How can one binder suit a surface that is oily in one part and charged in the next? The site considered here, on an SCP2 sterol-binding domain-containing protein from Amphritea sp., places methionine-rich helices beside a strand and loops bearing acidic and basic groups. Covering nonpolar side chains releases water favorably, but covering polar ones carries a cost unless they find new partners.

The target sequence is: MSDTQAMFEEMVGRFSSSAANGLDAVFQYKLDEGDAYFAAISEGDCTLGKGEHDDPSVVLLMDNQTFSEVLSGEANGMQAFMSGKIRAEGDIMLATRLETLFPVG

The starting binder, a nanobody, is: EVQLVESGGGLVQAGGSLRLSCAASGSTFSSNLSRWYRQAPGKQRELVASIINNGVRYYVDSVKGRFTISRDNAENTLYLQMNSLKPEDTAVYYCWDQESFWTPVDYWGQGTQVTVSS

A model of the two together, with the target as the first chain:
């Protein structure tokens, strides 16, 4: 299991079904290096997929350090989005929900 | 095609104020995220402030409390109110916007010079 895959598994393990509250969405992650992953939220559940989803709701682009720092809580995810360390394409308002969907601890 | 046009730059004494404007030329576009950047001589372009369409704002530390980003949706105009200006604020200021929902295109203005004299 790659370090990147382990980080995505940890992120998905943090998923808050109560914060999702009926959300159906696919969050596609693309890091500068390594495989792409996506988190598919449906019916209060979140599943991790590897690769590129055919119909993502939003695509999140960031370097690997940014992803690691946000996952660890060393960087604030909303501030990373607002500052441009995380680029969102598609339904970019979904990026504002990441902190509640995948809280840091 | 959308073009962003900045205005309001100029020469000002330290401690002074300027208000920058950025208007979309020739059309209205749907914007979810807008930013101001600046580039001082010999330096890389850096973020100054951001605003999303729900009103959340972000500022880099060096301008917090002095600069205010705002957007007038009726006029489709982005503003940067710059107060308590310092010589280190001297730069070309650029507005930036990401309009397209699924074919993301970044729009940049041409830049407006701000010069703060001591």
């Amino acid at each position: 299991m790659s370090d990147t895959q382990a980080m995505f598994e940890e992120m998905v393990g943090r998923f808050s079904s109560s914060a999702a509250n009926g959300l159906d969405a696919v969050f596609q992650y693309k890091l500068d290096e390594g495989d792409a992953y996506f988190a598919a939220i449906s019916e209060g559940d979140c599943t991790l997929g590897k690769g590129e989803h055919d119909d993502p709701s939003v695509v999140l682009l960031m370097d690997n350090q940014t992803f690691s720092e946000v996952l660890s809580g060393e960087a604030n995810g909303m501030q990373a989005f607002m500052s441009g360390k995380i680029r969102a394409e598609g339904d970019i308002m979904l990026a504002t929900r990441l902190e509640t969907l995948f809280p840091v601890g | 095609e959308v073009q962003l046009v900045e205005s309001g730059g100029g020469l000002v004494q330290a401690g002074g104020s300027l208000r920058l404007s950025c208007a979309a030329s020739g059309s209205t576009f749907s914007s979810n995220l807008s930013r101001w950047y600046r580039q001082a001589p010999g330096k890389q372009r850096e973020l100054v402030a951001s605003i999303i369409n729900n009103g959340v704002r972000y500022y880099v530390d060096s301008v917090k409390g002095r600069f205010t980003i705002s957007r007038d949706n009726a006029e489709n105009t982005l503003y940067l109110q710059m107060n308590s200006l310092k010589p280190e604020d001297t730069a070309v200021y650029y507005c930036w916007d990401q309009e397209s929902f699924w074919t993301p295109v970044d729009y940049w203005g041409q830049g407006t010079q701000v010069t703060v004299s001591s």

Every structure and binding outcome here is a prediction, with no laboratory measurement behind it. Residues are numbered sequentially along each chain, without an antibody numbering scheme. Swaps are always in the binder, and each mutant is built on and compared with the current lead, initially the starting nanobody.

What does N53G do in CDR2? Predicted affinity increases, and this mutant becomes the current lead. Both asparagine and glycine only graze the target's M93, so the differences lie elsewhere: binder L33 now meets target M82, and binder S100 takes over from N32 against target I92. Glycine's backbone freedom may let the loops settle differently.

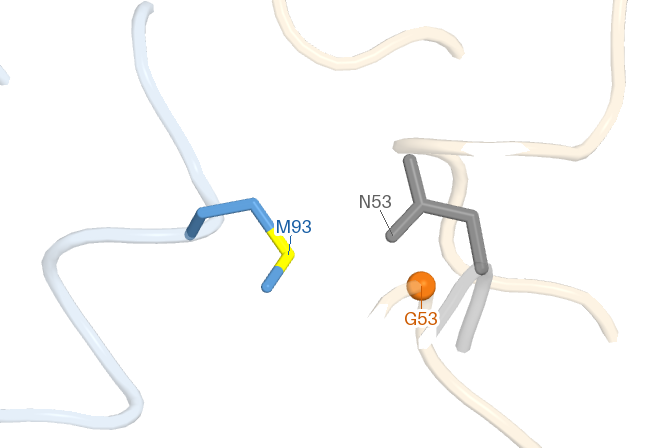
N53G beside target M93, with the old side chain in gray, the new one in orange and target residues in blue. The close-ups each come from a single predicted structure, whose polar contacts are dashed; the discussion ignores those that don't recur across predictions.

How does the neighboring swap I52S fare? The mutant is predicted to bind more weakly. Isoleucine lies against the target's helical residues F81, M82, M93 and T96, whereas serine reaches only the methionines. New hydrogen bonds, from binder N54 to target T96 and from binder S100 to the target's G90 backbone, apparently cannot make up for the lost nonpolar bulk.

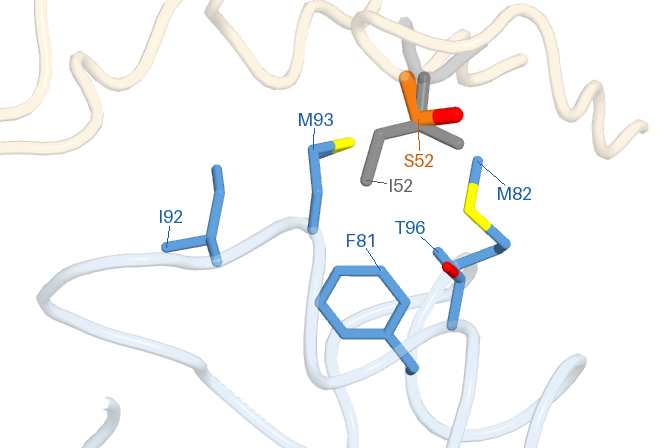
I52S with target F81, M82, I92, M93 and T96.

What happens when I51F and Y58E enter CDR2 together? Computed binding goes down sharply, and no reliable bound arrangement emerges. In the current lead, I51 just brushes target M82, while Y58 rests on target Q79, M82 and S83. A charge may be unwelcome on that helix, or phenylalanine may disturb the binder's fold, but the pair cannot separate these possibilities.

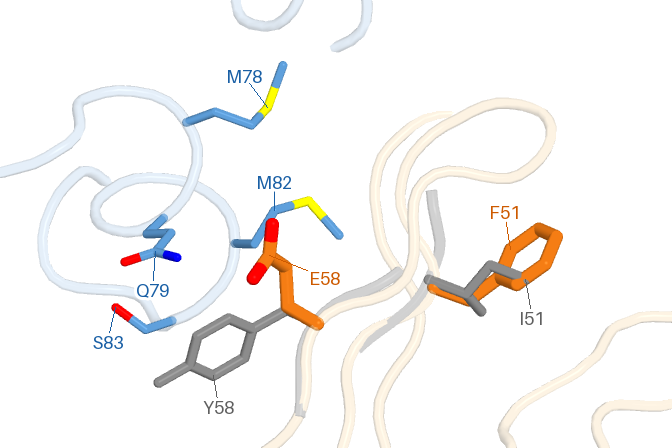
Y58E and I51F laid onto the earlier design's pose, with target M78, Q79, M82 and S83.

What about Y58L by itself? Predicted affinity stays about level, so the current lead stands. Leucine keeps the contacts with target Q79 and M82 but loses S83, while binder Q98 gains a hydrogen bond to target R87. An aromatic ring seems dispensable here if another nonpolar group covers the methionine.

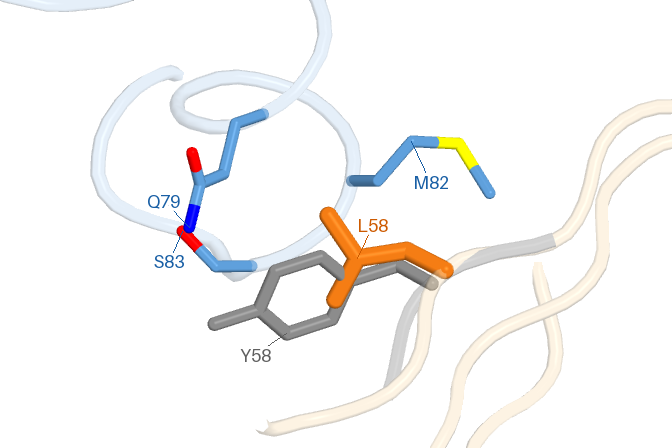
Y58L with target Q79, M82 and S83.

In CDR3, what follows from W102K? This mutant comes out ahead in the prediction and becomes the current lead. Tryptophan spreads across target P56, S57, V58, V59, E89 and G90, yet lysine finds no lasting partner. Meanwhile binder F101 gains contact with target D91, and binder Y58 loses target Q79. The contacts do not readily explain the gain, though a positive charge may suit this acidic neighborhood.

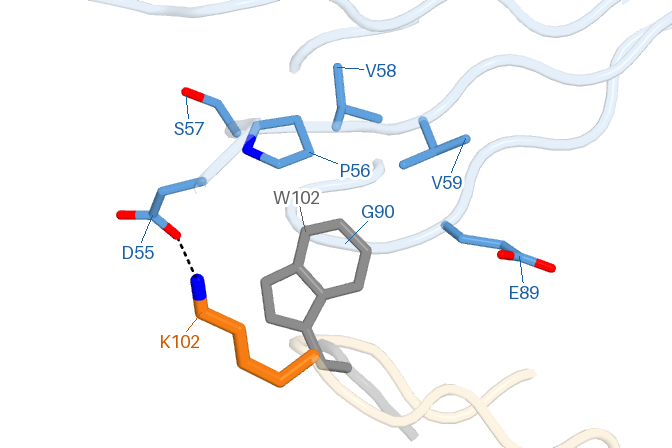
W102K with target D55, P56, S57, V58, V59, E89 and G90.

Does the charge reversal R57E in CDR2 matter? Computed binding is essentially unchanged, and the swap is not kept. Arginine and glutamate each make only glancing contact with target M82, which suggests that this side chain has little part in the interface.

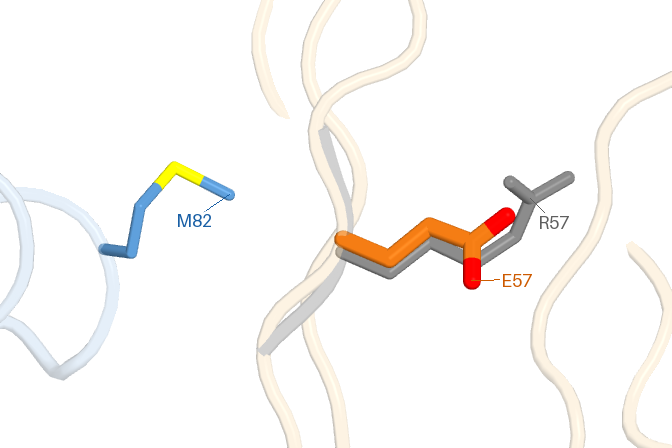
R57E with target M82.

What is the effect of D106E in CDR3? Predicted affinity falls. Aspartate forms a salt bridge with R87 on the target's strand, while glutamate holds no persistent contact. The charge is the same, so the extra methylene probably puts the carboxylate in a poorer position for pairing.

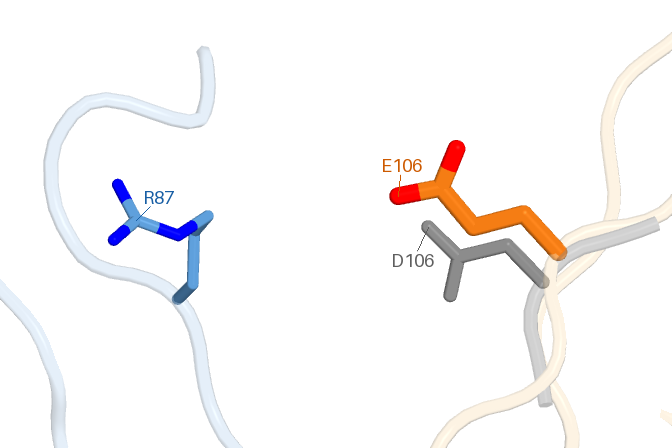
D106E with target R87.

How does CDR1 respond to N32E with L33V? The mutant comes out far behind in the prediction. Glutamate touches target I92 and M93 as asparagine does, but brings a charge to these oily residues. Valine, shorter than leucine, gives up target F81 and only skims I92. Either change could be responsible for the drop.

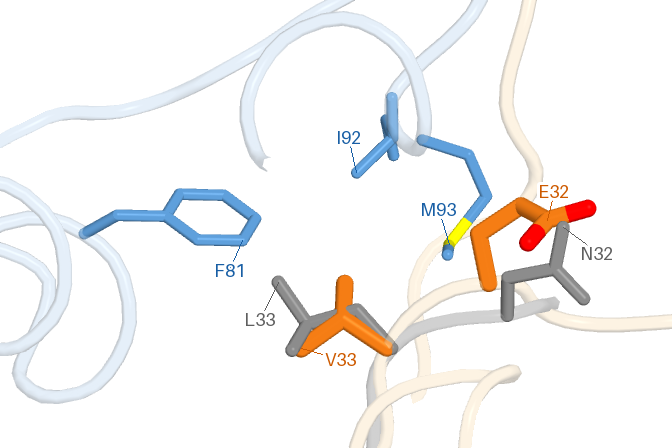
N32E and L33V with target F81, I92 and M93.

Where does N54D, in CDR2, leave the design? Predicted affinity hardly moves, and asparagine stays. Aspartate loses asparagine's contact with target M93, and binder V56 loses target M78, while binder I52 picks up target I92. These shifts may balance, or may simply matter little.

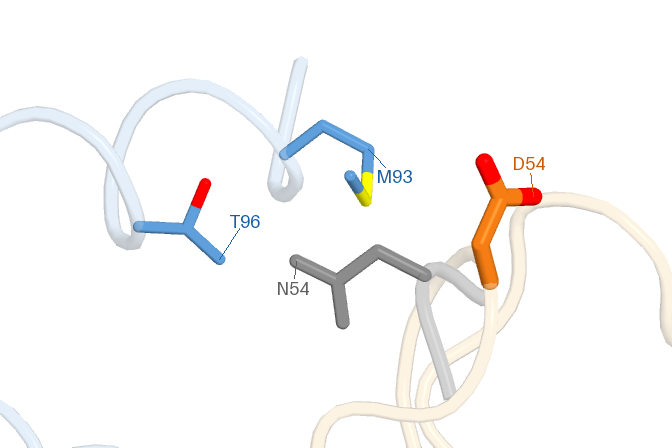
N54D with target M93 and T96.

What comes of pairing V56I in CDR2 with F101T in CDR3? The mutant is predicted to bind more tightly and takes over as the current lead. Isoleucine keeps valine's contact with target M82 and trades M78 for T96. Threonine loses phenylalanine's contact with target D91 but preserves the backbone-to-backbone hydrogen bond with target G90. Binder Y58 also regains target Q79, and binder N54 leaves target M93. A better fit on the helices is plausible, but neither swap can be credited alone.

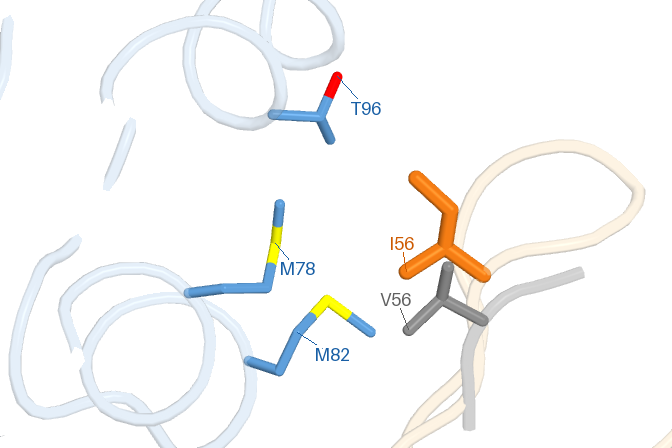
V56I with target M78, M82 and T96.

What if N54D and D106E are combined? Predicted affinity decreases. Position 54 has no lasting target partner with either side chain, while glutamate at 106 again loses the salt bridge to target R87, and binder Y58 slips off target Q79. Given the earlier single swaps, D106E is the likelier cause.

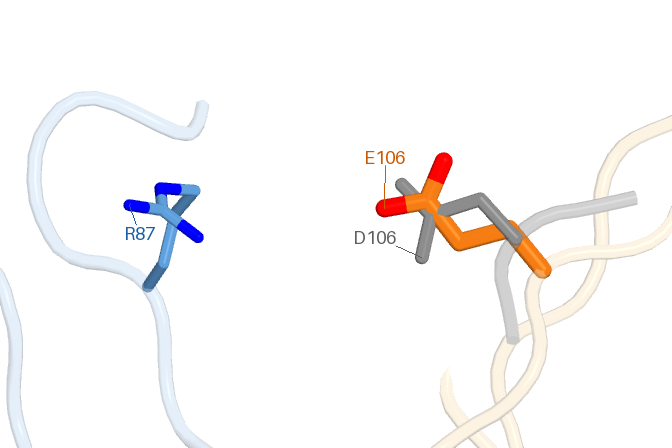
D106E with target R87.

How does T101Y play out in CDR3? Computed binding goes down. Tyrosine leans against target G90 and D91, but the backbone hydrogen bond to G90 disappears. Both threonine and phenylalanine allow that bond, so a ring as such is probably not the obstacle, and tyrosine's added hydroxyl may be what shifts the loop.

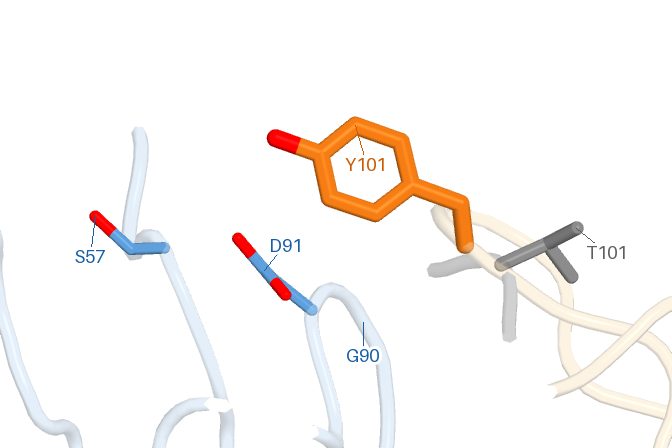
T101Y with target S57, G90 and D91.

What does D106G bring? Predicted affinity falls steeply. The salt bridge to target R87 vanishes, and binder S100 also loses its hydrogen bonds to the target backbone at G90 and I92, along with its close fit against I92. Removing the side chain seems to loosen CDR3 well beyond the swapped position.

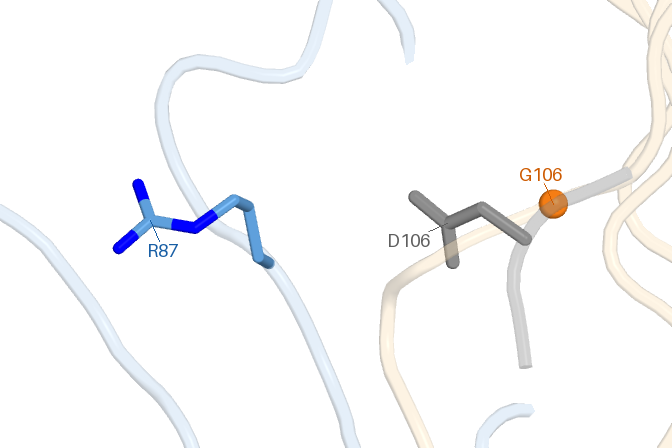
D106G with target R87.

What happens when S34N in CDR1 accompanies D106E? The prediction puts this mutant about even with the current lead, which is retained. The salt bridge to target R87 is lost again, and neither serine nor asparagine at 34 engages the target steadily. The contacts do not explain why no penalty appears.

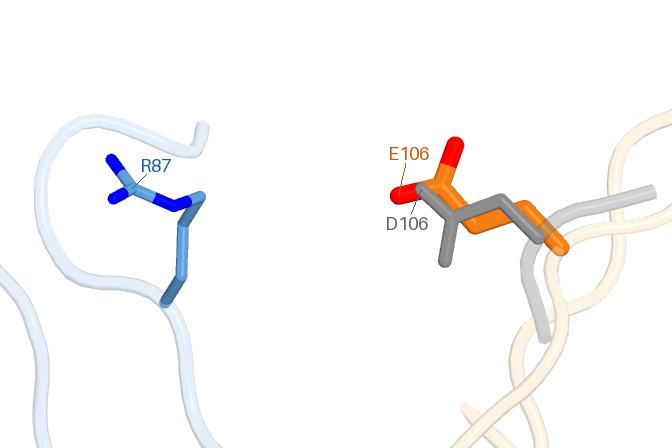
D106E with target R87.

And I51E in CDR2 together with D106Q? The mutant is predicted to bind more weakly. Glutamate at 51, like isoleucine, is only marginally in touch with target M82, and neutral glutamine at 106 cannot form the salt bridge to target R87. That loss is a likely contributor, though a charge at the normally inward-facing position 51 could also hurt.

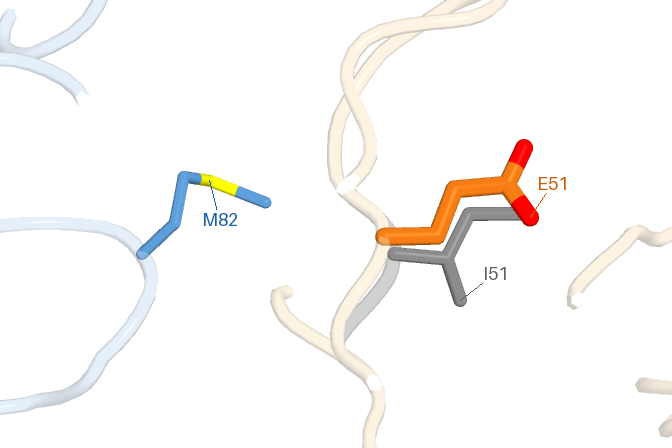
I51E with target M82.

How do S100A and P104W act together in CDR3? They come out behind in the prediction. Alanine lacks serine's hydroxyl and loses the hydrogen bonds to the target backbone at G90 and I92, as well as the fit against I92. Proline sits against target E89, whereas tryptophan only grazes R87 and E89. Binder T103 gains contacts with target R87, E89 and G90, but binder T101 loses its bond to G90, and binder K102 loses a salt bridge to target D55 that is present in the current lead. The loop appears to rearrange, with neither swap singled out as the cause.

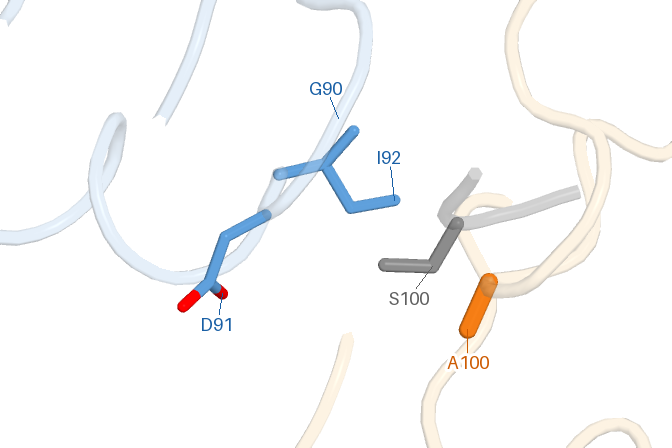
S100A with target G90, D91 and I92.

What does D106E do alone in the current lead? Predicted affinity decreases. The salt bridge to target R87 is lost, as is binder Y58's contact with target Q79. The comparison hints that S34N offsets this penalty in the earlier pair, by a route the contacts do not reveal.

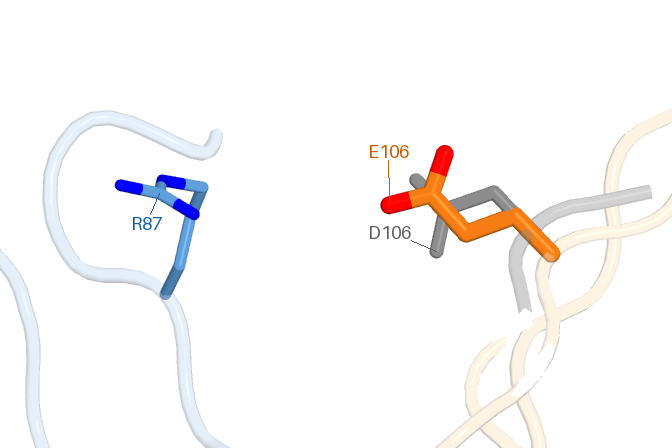
D106E with target R87.

The best design overall carries N53G, V56I, F101T and W102K. It is predicted to bind far more tightly than the starting nanobody, and its interface is modelled with confidence.

Its sequence is: EVQLVESGGGLVQAGGSLRLSCAASGSTFSSNLSRWYRQAPGKQRELVASIIGNGIRYYVDSVKGRFTISRDNAENTLYLQMNSLKPEDTAVYYCWDQESTKTPVDYWGQGTQVTVSS

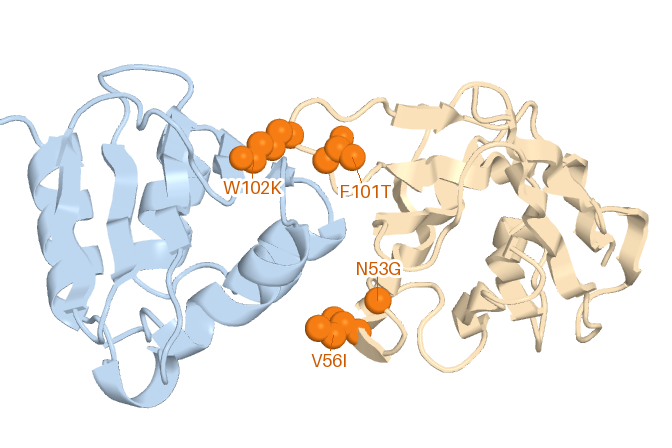
The whole final complex, with the target in pale blue, the binder in pale orange and the side chains that differ from the start as orange spheres.

On the target's helices, the predictions favor nonpolar cover centered on M82. Binder I52 spans target F81, M82, I92, M93 and T96, supported by L33, I56 and a tyrosine or leucine at 58. Binder S50 hydrogen-bonds to the M82 backbone, and framework L47 rests against target S83. Glycine is preferred to asparagine at binder position 53.

Along the strand and loops, the predictions favor precisely placed polar groups. Binder D106 pairs with target R87, and lysine, preferred to tryptophan at 102, can reach target D55. Binder Q98, S100 and T101 hydrogen-bond to the target backbone at A88, G90 and I92, while P104 lies against target E89. The changes to avoid, by these predictions, are serine at 52, tyrosine at 101 and the loss of aspartate at 106, even to glutamate. Acidic swaps at 32 and 58, facing the oily helices, also warrant caution, although each is tested only alongside another swap.